Interviewer: The target is the B12-binding N-terminal domain of the Methanosarcina barkeri methanol–corrinoid protein: AEELYPKDELIYPIAKAIFEGEEDDVVEGLQAAIEAGKDPIDLIDDALMVGMGVVIRLYDEGVIFLPNVMMSADAMLEGIEYCKENSGATPKTKG

The starting antibody Fv is: VH: QVQLVQSGAEVKKPGASVKVSCKAFGYTFTFYNIHWVRQAPGQGLEWVGWILPGLNYTNYAQKFQGRVTMTRDTSISTAYMELSRLRSDDTAVYYCARLHNKKFAFDIWGQGTMVTVSS VL: DIQMTQSPSSVSASVGDRVTIACRASESVGSYLNWYQQRPGKAPQLLIYAASTLQSGVPSRFSGSGSGTDFTLTINSLQPEDFATYYCQQVYGKHVTFGGGTKLEIK

This is the structural model for those sequences.
Amino acid sequence: AEELYPKDELIYPIAKAIFEGEEDDVVEGLQAAIEAGKDPIDLIDDALMVGMGVVIRLYDEGVIFLPNVMMSADAMLEGIEYCKENSGATPKTKG
Amino acid sequence: QVQLVQSGAEVKKPGASVKVSCKAFGYTFTFYNIHWVRQAPGQGLEWVGWILPGLNYTNYAQKFQGRVTMTRDTSISTAYMELSRLRSDDTAVYYCARLHNKKFAFDIWGQGTMVTVSS
Amino acid sequence: DIQMTQSPSSVSASVGDRVTIACRASESVGSYLNWYQQRPGKAPQLLIYAASTLQSGVPSRFSGSGSGTDFTLTINSLQPEDFATYYCQQVYGKHVTFGGGTKLEIK
């Protein structure tokens, strides 16, 4: 199972958090990756979808069950919203 | 208010296909599974499958694999279920329902769509 | 798939009675067990989720108990509006399954 996770030390925690269904850990990992220079929109594909891909594969193989998939999907969708909100498209107030 | 509104009743001949719609109101459509459940006259509830609109991921009951397709249009918050190669024992009321992500239960149901298959 | 066996298939009772409906899963579903009420001609409505938690708006005379494989729905002080069919449902397995239903008839 560990082989299925990405090896990048900024990406791996996000993918692991997706698998665990831990919304707060997903956001925390995304925040850290963005602070380290990762593009929020790229993280959707590079971290969130990769993590969810692991979940889907294990679900299809019968290793994990419906509640696991749903908790992971919920965490991933919250992560997508976080990435969109932090994409740099957020308007800034001008004095 | 949160609700699911389904398309109207359908009458079909054996061998045809039917596509039922389920429009979501009052919540973020892409975040919640939409499950499809059918009920033949006088019978119990039978699960058909689910779609997660945000991922366009589907999972179907084995009985319907190869005959059912679940899709969605996120721009109008609508899920669809298409059942092909209809036969008389597909006559049923077809419901859509939302799976709540924290309750893990179908907390919102559509009103149902009667599909009658007769020659 | 996880089979859900519901008993009894029907029950007749009087207003004010206590009614108990049983649901057994063919393998453990933890607490991922729900109860629905379906009145004639209507869509099912969520009654209890997570085995024992009442859905918002459901009267306190309804209660659920159990975990694993054996679950019970109890209606205390049966009311005329409780005349309906009740279904249990597991949402643990890869495929969702329902019990066969219990029709509650008022004497």

Designer: Every structure and binding outcome here is a prediction, with no measurement behind it.

Interviewer: Numbering each chain sequentially, with H: for heavy, L: for light and no prefix for the target, what does H:N33→Y/H:W50→I/H:F104→Y do?

Designer: H:N33 touches M70, H:W50 touches Y59 and L66, and H:F104 touches M70 and M71. Computed binding goes down. Both tyrosines reach M70, but isoleucine loses the tryptophan's contacts, a likely cost.

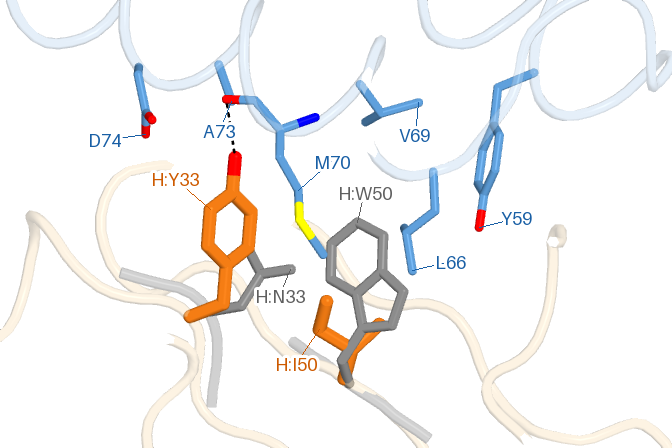
H:N33→Y/H:W50→I near Y59, L66 and M70, with old side chains gray, new ones orange and target residues blue. Throughout, dashed lines are the polar contacts of just the one model drawn; the description keeps to bonds found in a majority of the models.

Interviewer: And L:V91→L/L:G93→M?

Designer: Both original residues graze L66, the valine also P67. Computed binding drops sharply, and no reliable bound arrangement emerges. Added bulk may crowd this loop.

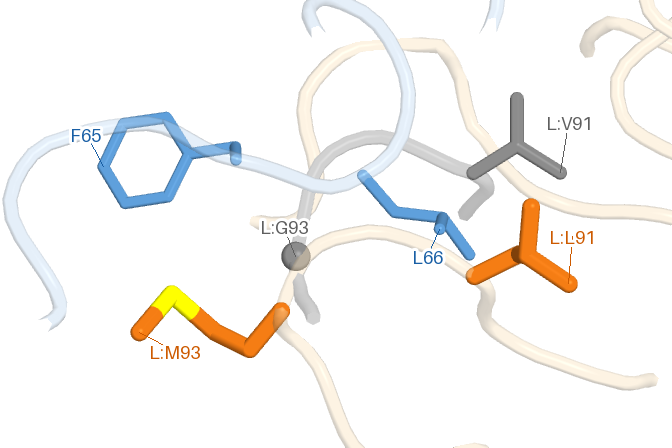
L:V91→L/L:G93→M beside F65 and L66.

Interviewer: What about H:N33→V/H:L55→Y?

Designer: H:N33 meets M70, while H:L55 lies against M49, M52 and M76. The pair is predicted to be neutral. Valine keeps M70 and tyrosine trades M76 for G53 and I56, apparently an even exchange.

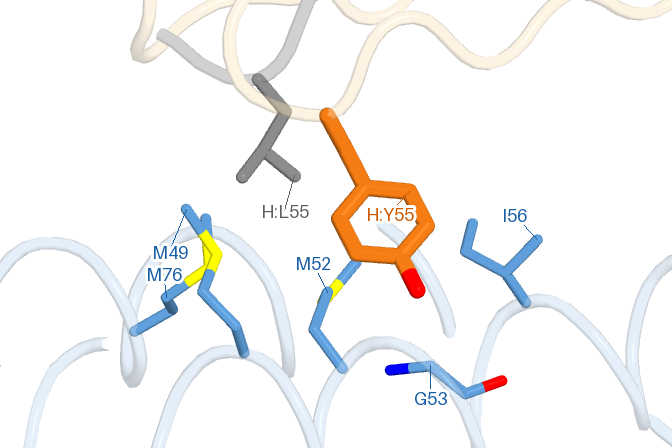
H:L55→Y among M49, M52, G53 and I56.

Interviewer: How does H:Y57→V/H:N101→S fare?

Designer: H:Y57 rests on I56 and Y59 and hydrogen-bonds to D60; H:N101 bonds to D74. Computed binding probably goes down. Valine retains only I56 and serine hardly reaches D74, so the shorter side chains may sacrifice useful hydrogen bonds.

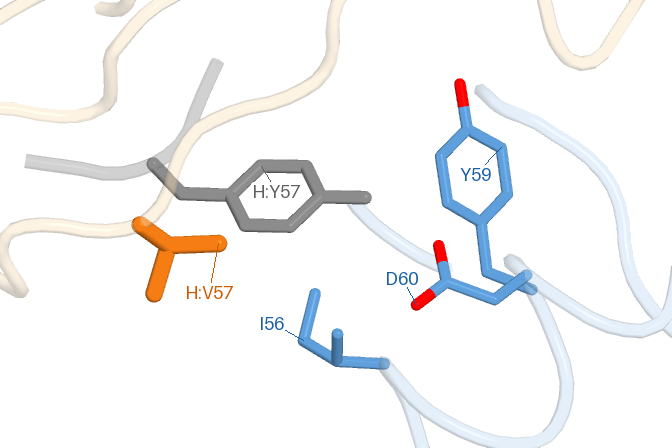
H:Y57→V with I56, Y59 and D60.

Interviewer: What happens with H:F31→N/H:N33→S/L:Y92→A?

Designer: H:F31 contacts L77 and E81, and H:N33 contacts M70. L:Y92 covers F65 and P67, its backbone bonding to L66. Computed binding goes up greatly, making this the best design so far. The smaller residues touch less, but L:G93 takes over the L66 bond, and H:W50 gains M70 and a hydrogen bond to Y59. Trimming may let neighbors settle better, though no single mutation can be credited.

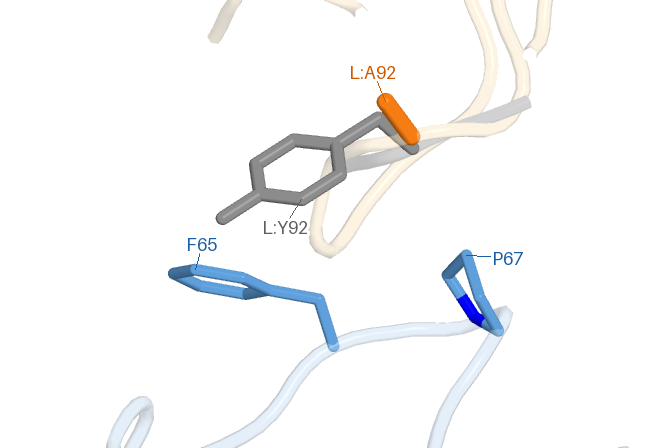
L:Y92→A beside F65 and P67.

Interviewer: From there, H:W50→E/H:Y57→L/L:G93→Y?

Designer: The two aromatics span I56, Y59, D60, L66 and M70, and the glycine bonds to L66. This is predicted to be strongly deleterious, leaving no trustworthy model of the complex. Placing a charge against hydrophobic residues is one plausible cause.

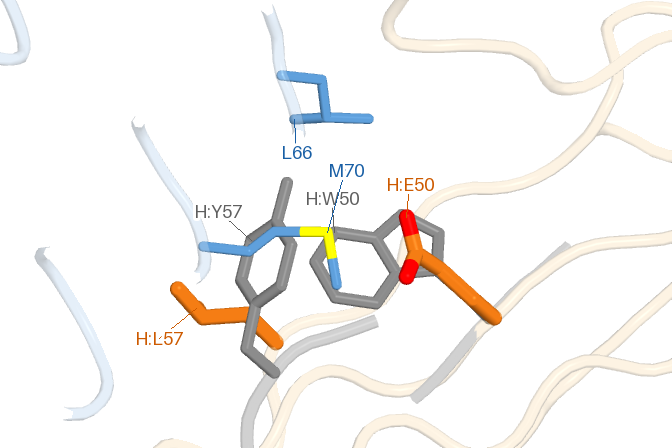
H:W50→E/H:Y57→L near L66 and M70, with the old binder overlaid on the new pose.

Interviewer: And H:N31→D/L:V91→T/L:V96→I?

Designer: H:N31 touches L77, and both valines skim L66. Computed binding holds steady. Aspartate keeps L77, threonine stays marginal, and isoleucine meets L66 more fully. Similar shapes probably explain the tolerance.

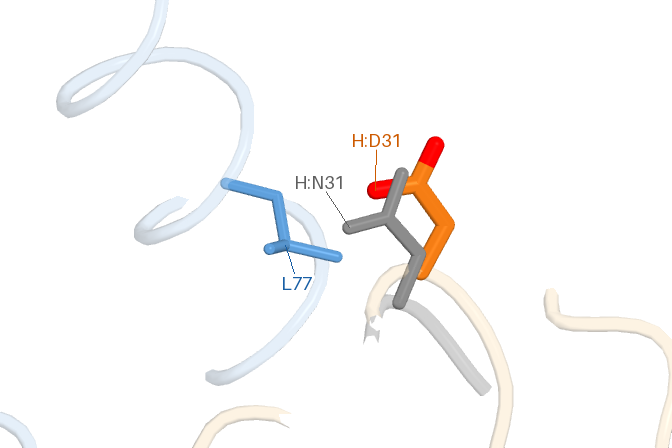
H:N31→D next to L77.

Interviewer: What of H:L55→I/L:V91→T?

Designer: The leucine now contacts M52 and M76, while the valine grazes L66 and P67. The mutant is predicted to be neutral. Isoleucine exchanges M52 for M49 and I56, suggesting that this patch accepts different hydrophobic shapes.

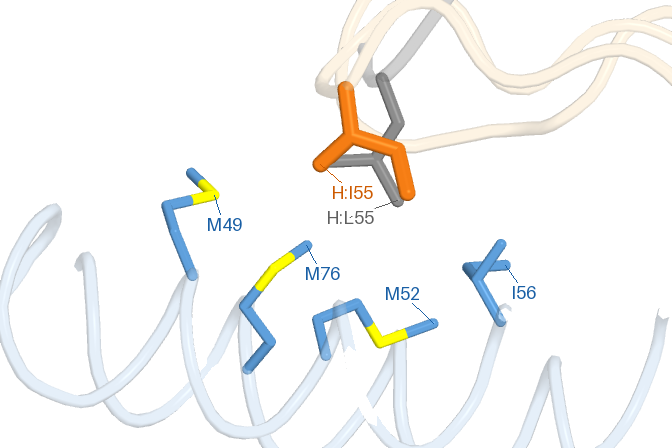
H:L55→I among M49, M52, I56 and M76.

Interviewer: How about H:F104→I/L:G93→M/L:K94→I?

Designer: H:F104 covers P67, M70 and M71, L:G93 bonds to L66, and L:K94 bonds to Y59 and D60. Computed binding is about unchanged. Contacts with M71 and D60 go, perhaps offset by both new light-chain residues reaching F65. Since methionine fits here, suspicion for the earlier collapse shifts toward L:V91→L, although the surrounding sequence differs.

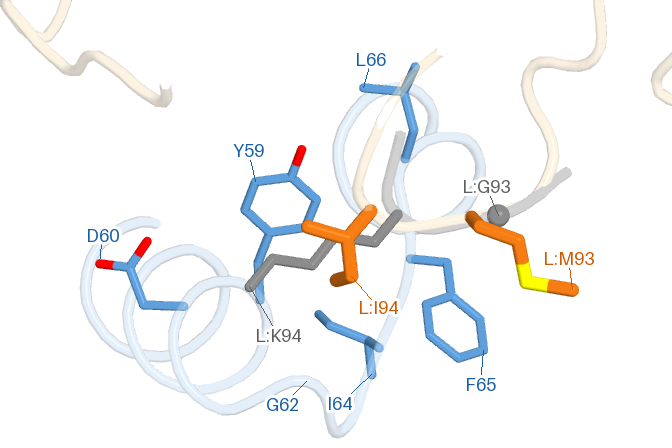
L:G93→M/L:K94→I near Y59, F65 and L66.

Interviewer: What does H:S33→V/H:K102→N/L:Y32→L do?

Designer: H:S33 brushes M70, H:K102 forms salt bridges with E23 and D74, and L:Y32 rests on P67. Computed binding goes far down. Valine touches M70 and leucine keeps P67, but asparagine makes no lasting contact. Losing the positive charge beside two acids is the likeliest cause, though it is not isolated.

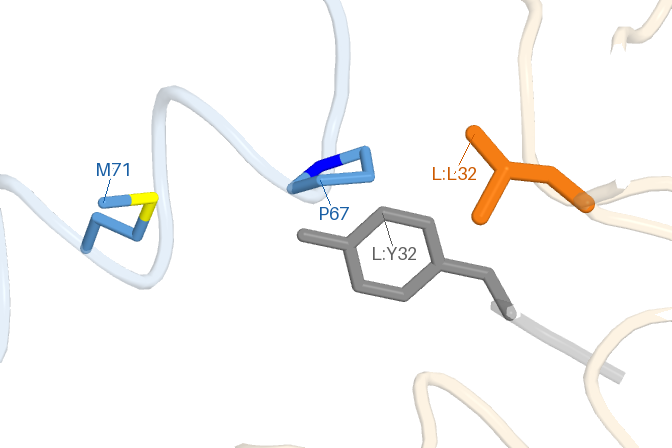
L:Y32→L with P67 and M71.

Interviewer: And H:S33→G/H:F104→L?

Designer: The serine scarcely meets M70, and the phenylalanine lies across P67, M70 and M71. The pair is predicted to be beneficial and becomes the best design so far. Glycine has no steady contact, leucine keeps P67 and M70, and H:L99 gains L66. Less bulk around M70 may allow a closer fit.

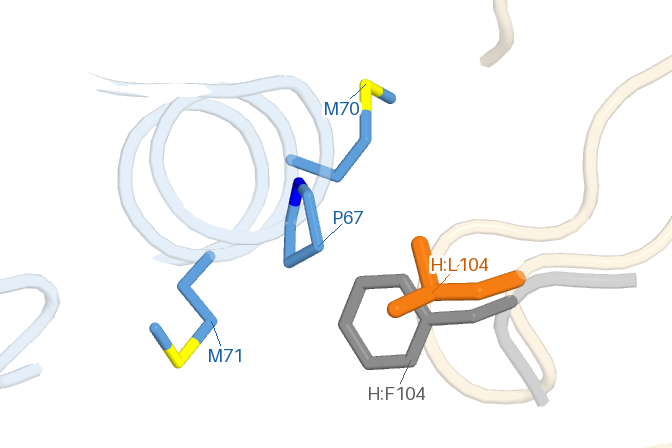
H:F104→L beside P67, M70 and M71.

Interviewer: On that design, L:Y32→F/L:K94→R?

Designer: The tyrosine touches P67, the lysine Y59 and D60. Computed binding goes down. Phenylalanine keeps P67, and arginine still bonds to Y59 and D60 while adding F65. Some packing against D60 and D74 disappears, but the contacts offer no clear explanation.

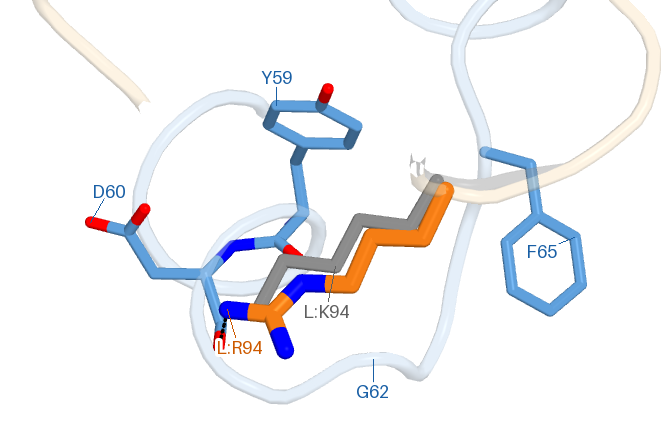
L:K94→R near Y59, D60 and F65.

Interviewer: What about H:L55→M/L:K94→I?

Designer: H:L55 sits against M49, M52 and M76, and L:K94 against Y59 and D60. The predicted effect is neutral. Methionine adds I56, and isoleucine swaps D60 for G62 and F65. The bond to Y59 uses the antibody's backbone, which is presumably why it survives.

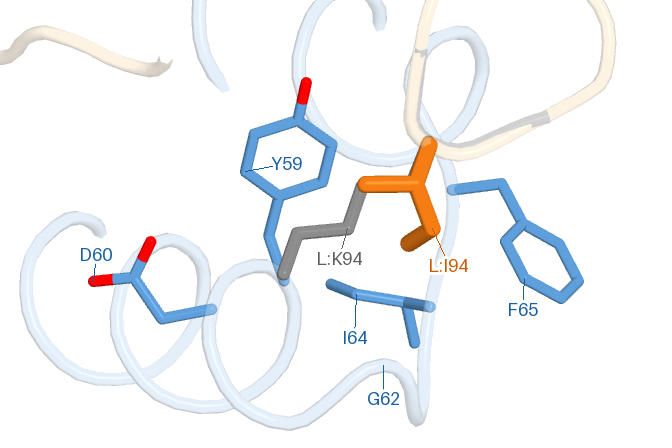
L:K94→I with Y59, D60, G62 and F65.

Interviewer: How does H:G54→I/H:L55→I fare?

Designer: H:G54 has no persistent contact, and H:L55 touches those same methionines. Computed binding goes up, giving a new best design so far. H:I54 reaches M76, L77 and I80, while H:I55 adds I56. Because H:L55→I appears earlier in a neutral mutant, the hydrophobic surface newly covered by H:I54 is the likelier explanation.

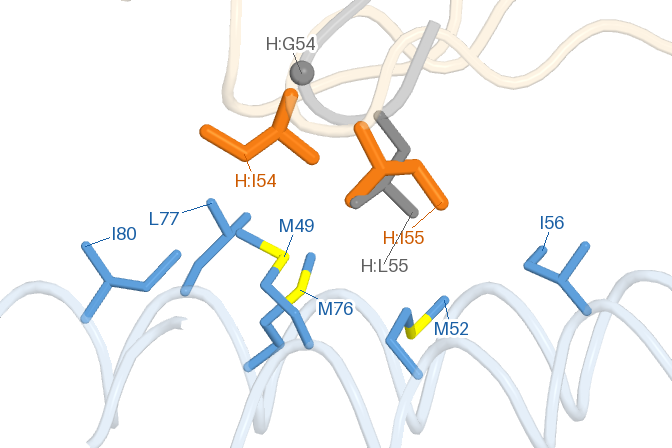
H:G54→I/H:L55→I against M52, I56, M76, L77 and I80.

Interviewer: And H:N31→G/L:A92→Y?

Designer: H:N31 leans on L77, and L:A92 skims F65, L66 and P67. This is predicted to be deleterious. Glycine nearly loses L77; tyrosine gains F65, but H:W50 loses V69 and its bond to Y59. That fits the idea that a small L:92 helps the tryptophan sit well.

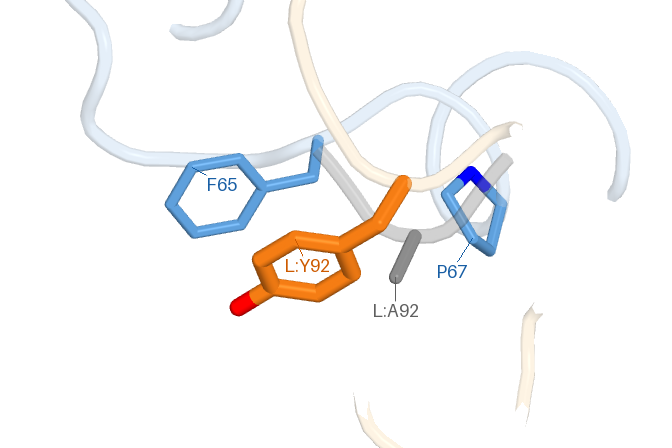
L:A92→Y beside F65 and P67.

Interviewer: What happens with H:N31→S/H:W50→M/H:Y57→L?

Designer: H:N31 touches L77; H:W50 spans Y59, L66, V69 and M70; H:Y57 meets I56, Y59 and D60. Computed binding goes down. Serine keeps L77, but methionine only grazes L66, leucine loses D60, and H:K102 loses E23. Aliphatic replacements seem unable to match the rings' breadth and hydrogen bonds.

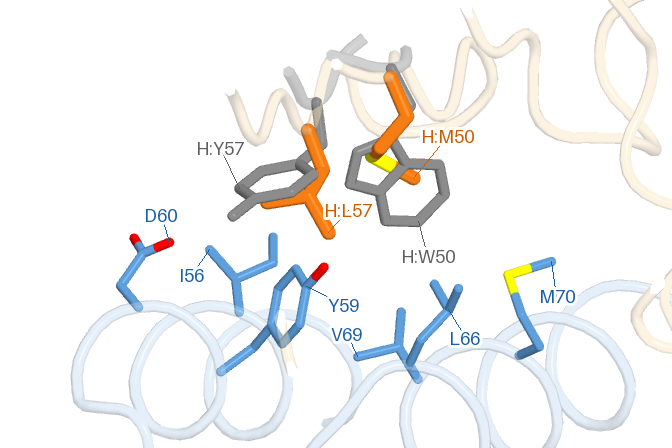
H:W50→M/H:Y57→L near Y59, D60, L66 and M70.

Interviewer: What of H:L52→Y/H:I54→V?

Designer: H:L52 lightly touches M52 and A73, and H:I54 covers M76, L77 and I80. Computed binding stays about level. Tyrosine settles on A73 while valine largely withdraws from its patch, so a gain may cancel a loss.

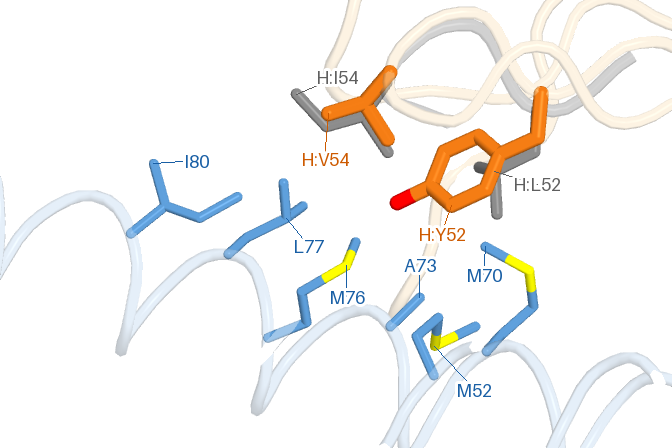
H:L52→Y/H:I54→V with A73, M76, L77 and I80.

Interviewer: Which design is best overall?

Designer: The one carrying H:F31→N/H:N33→G/H:G54→I/H:L55→I/H:F104→L/L:Y92→A, with a confidently modelled interface and far better predicted binding than the start: VH: QVQLVQSGAEVKKPGASVKVSCKAFGYTFTNYGIHWVRQAPGQGLEWVGWILPIINYTNYAQKFQGRVTMTRDTSISTAYMELSRLRSDDTAVYYCARLHNKKLAFDIWGQGTMVTVSS VL: DIQMTQSPSSVSASVGDRVTIACRASESVGSYLNWYQQRPGKAPQLLIYAASTLQSGVPSRFSGSGSGTDFTLTINSLQPEDFATYYCQQVAGKHVTFGGGTKLEIK

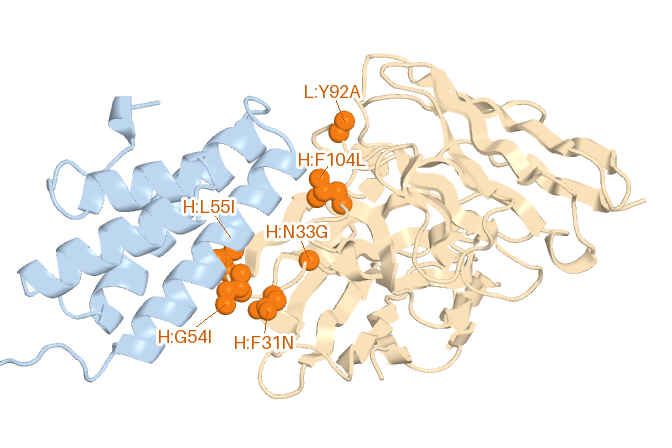
The final complex, with the target pale blue, the binder pale orange and side chains differing from the start as orange spheres.

Interviewer: So what does this target want from a binder?

Designer: The predictions favor hydrophobic cover for its methionine-rich helices: tryptophan at H:50 over Y59, L66, V69 and M70, isoleucine at H:54 toward M76, L77 and I80, and nonpolar side chains at H:55, H:99 and H:104. They also favor partners for its acids, with H:Y57 at D60, H:N101 at D74 and H:K102 bridging E23 and D74. On the light chain, L:Y32 covers P67, while the backbones of L:93 and L:94 bond to L66 and Y59.

Small residues appear preferable at H:33 and L:92. The changes to avoid are replacing H:W50 or H:Y57, removing the H:102 charge and possibly enlarging L:91. Because the mutations come in groups, each of these preferences is an inference.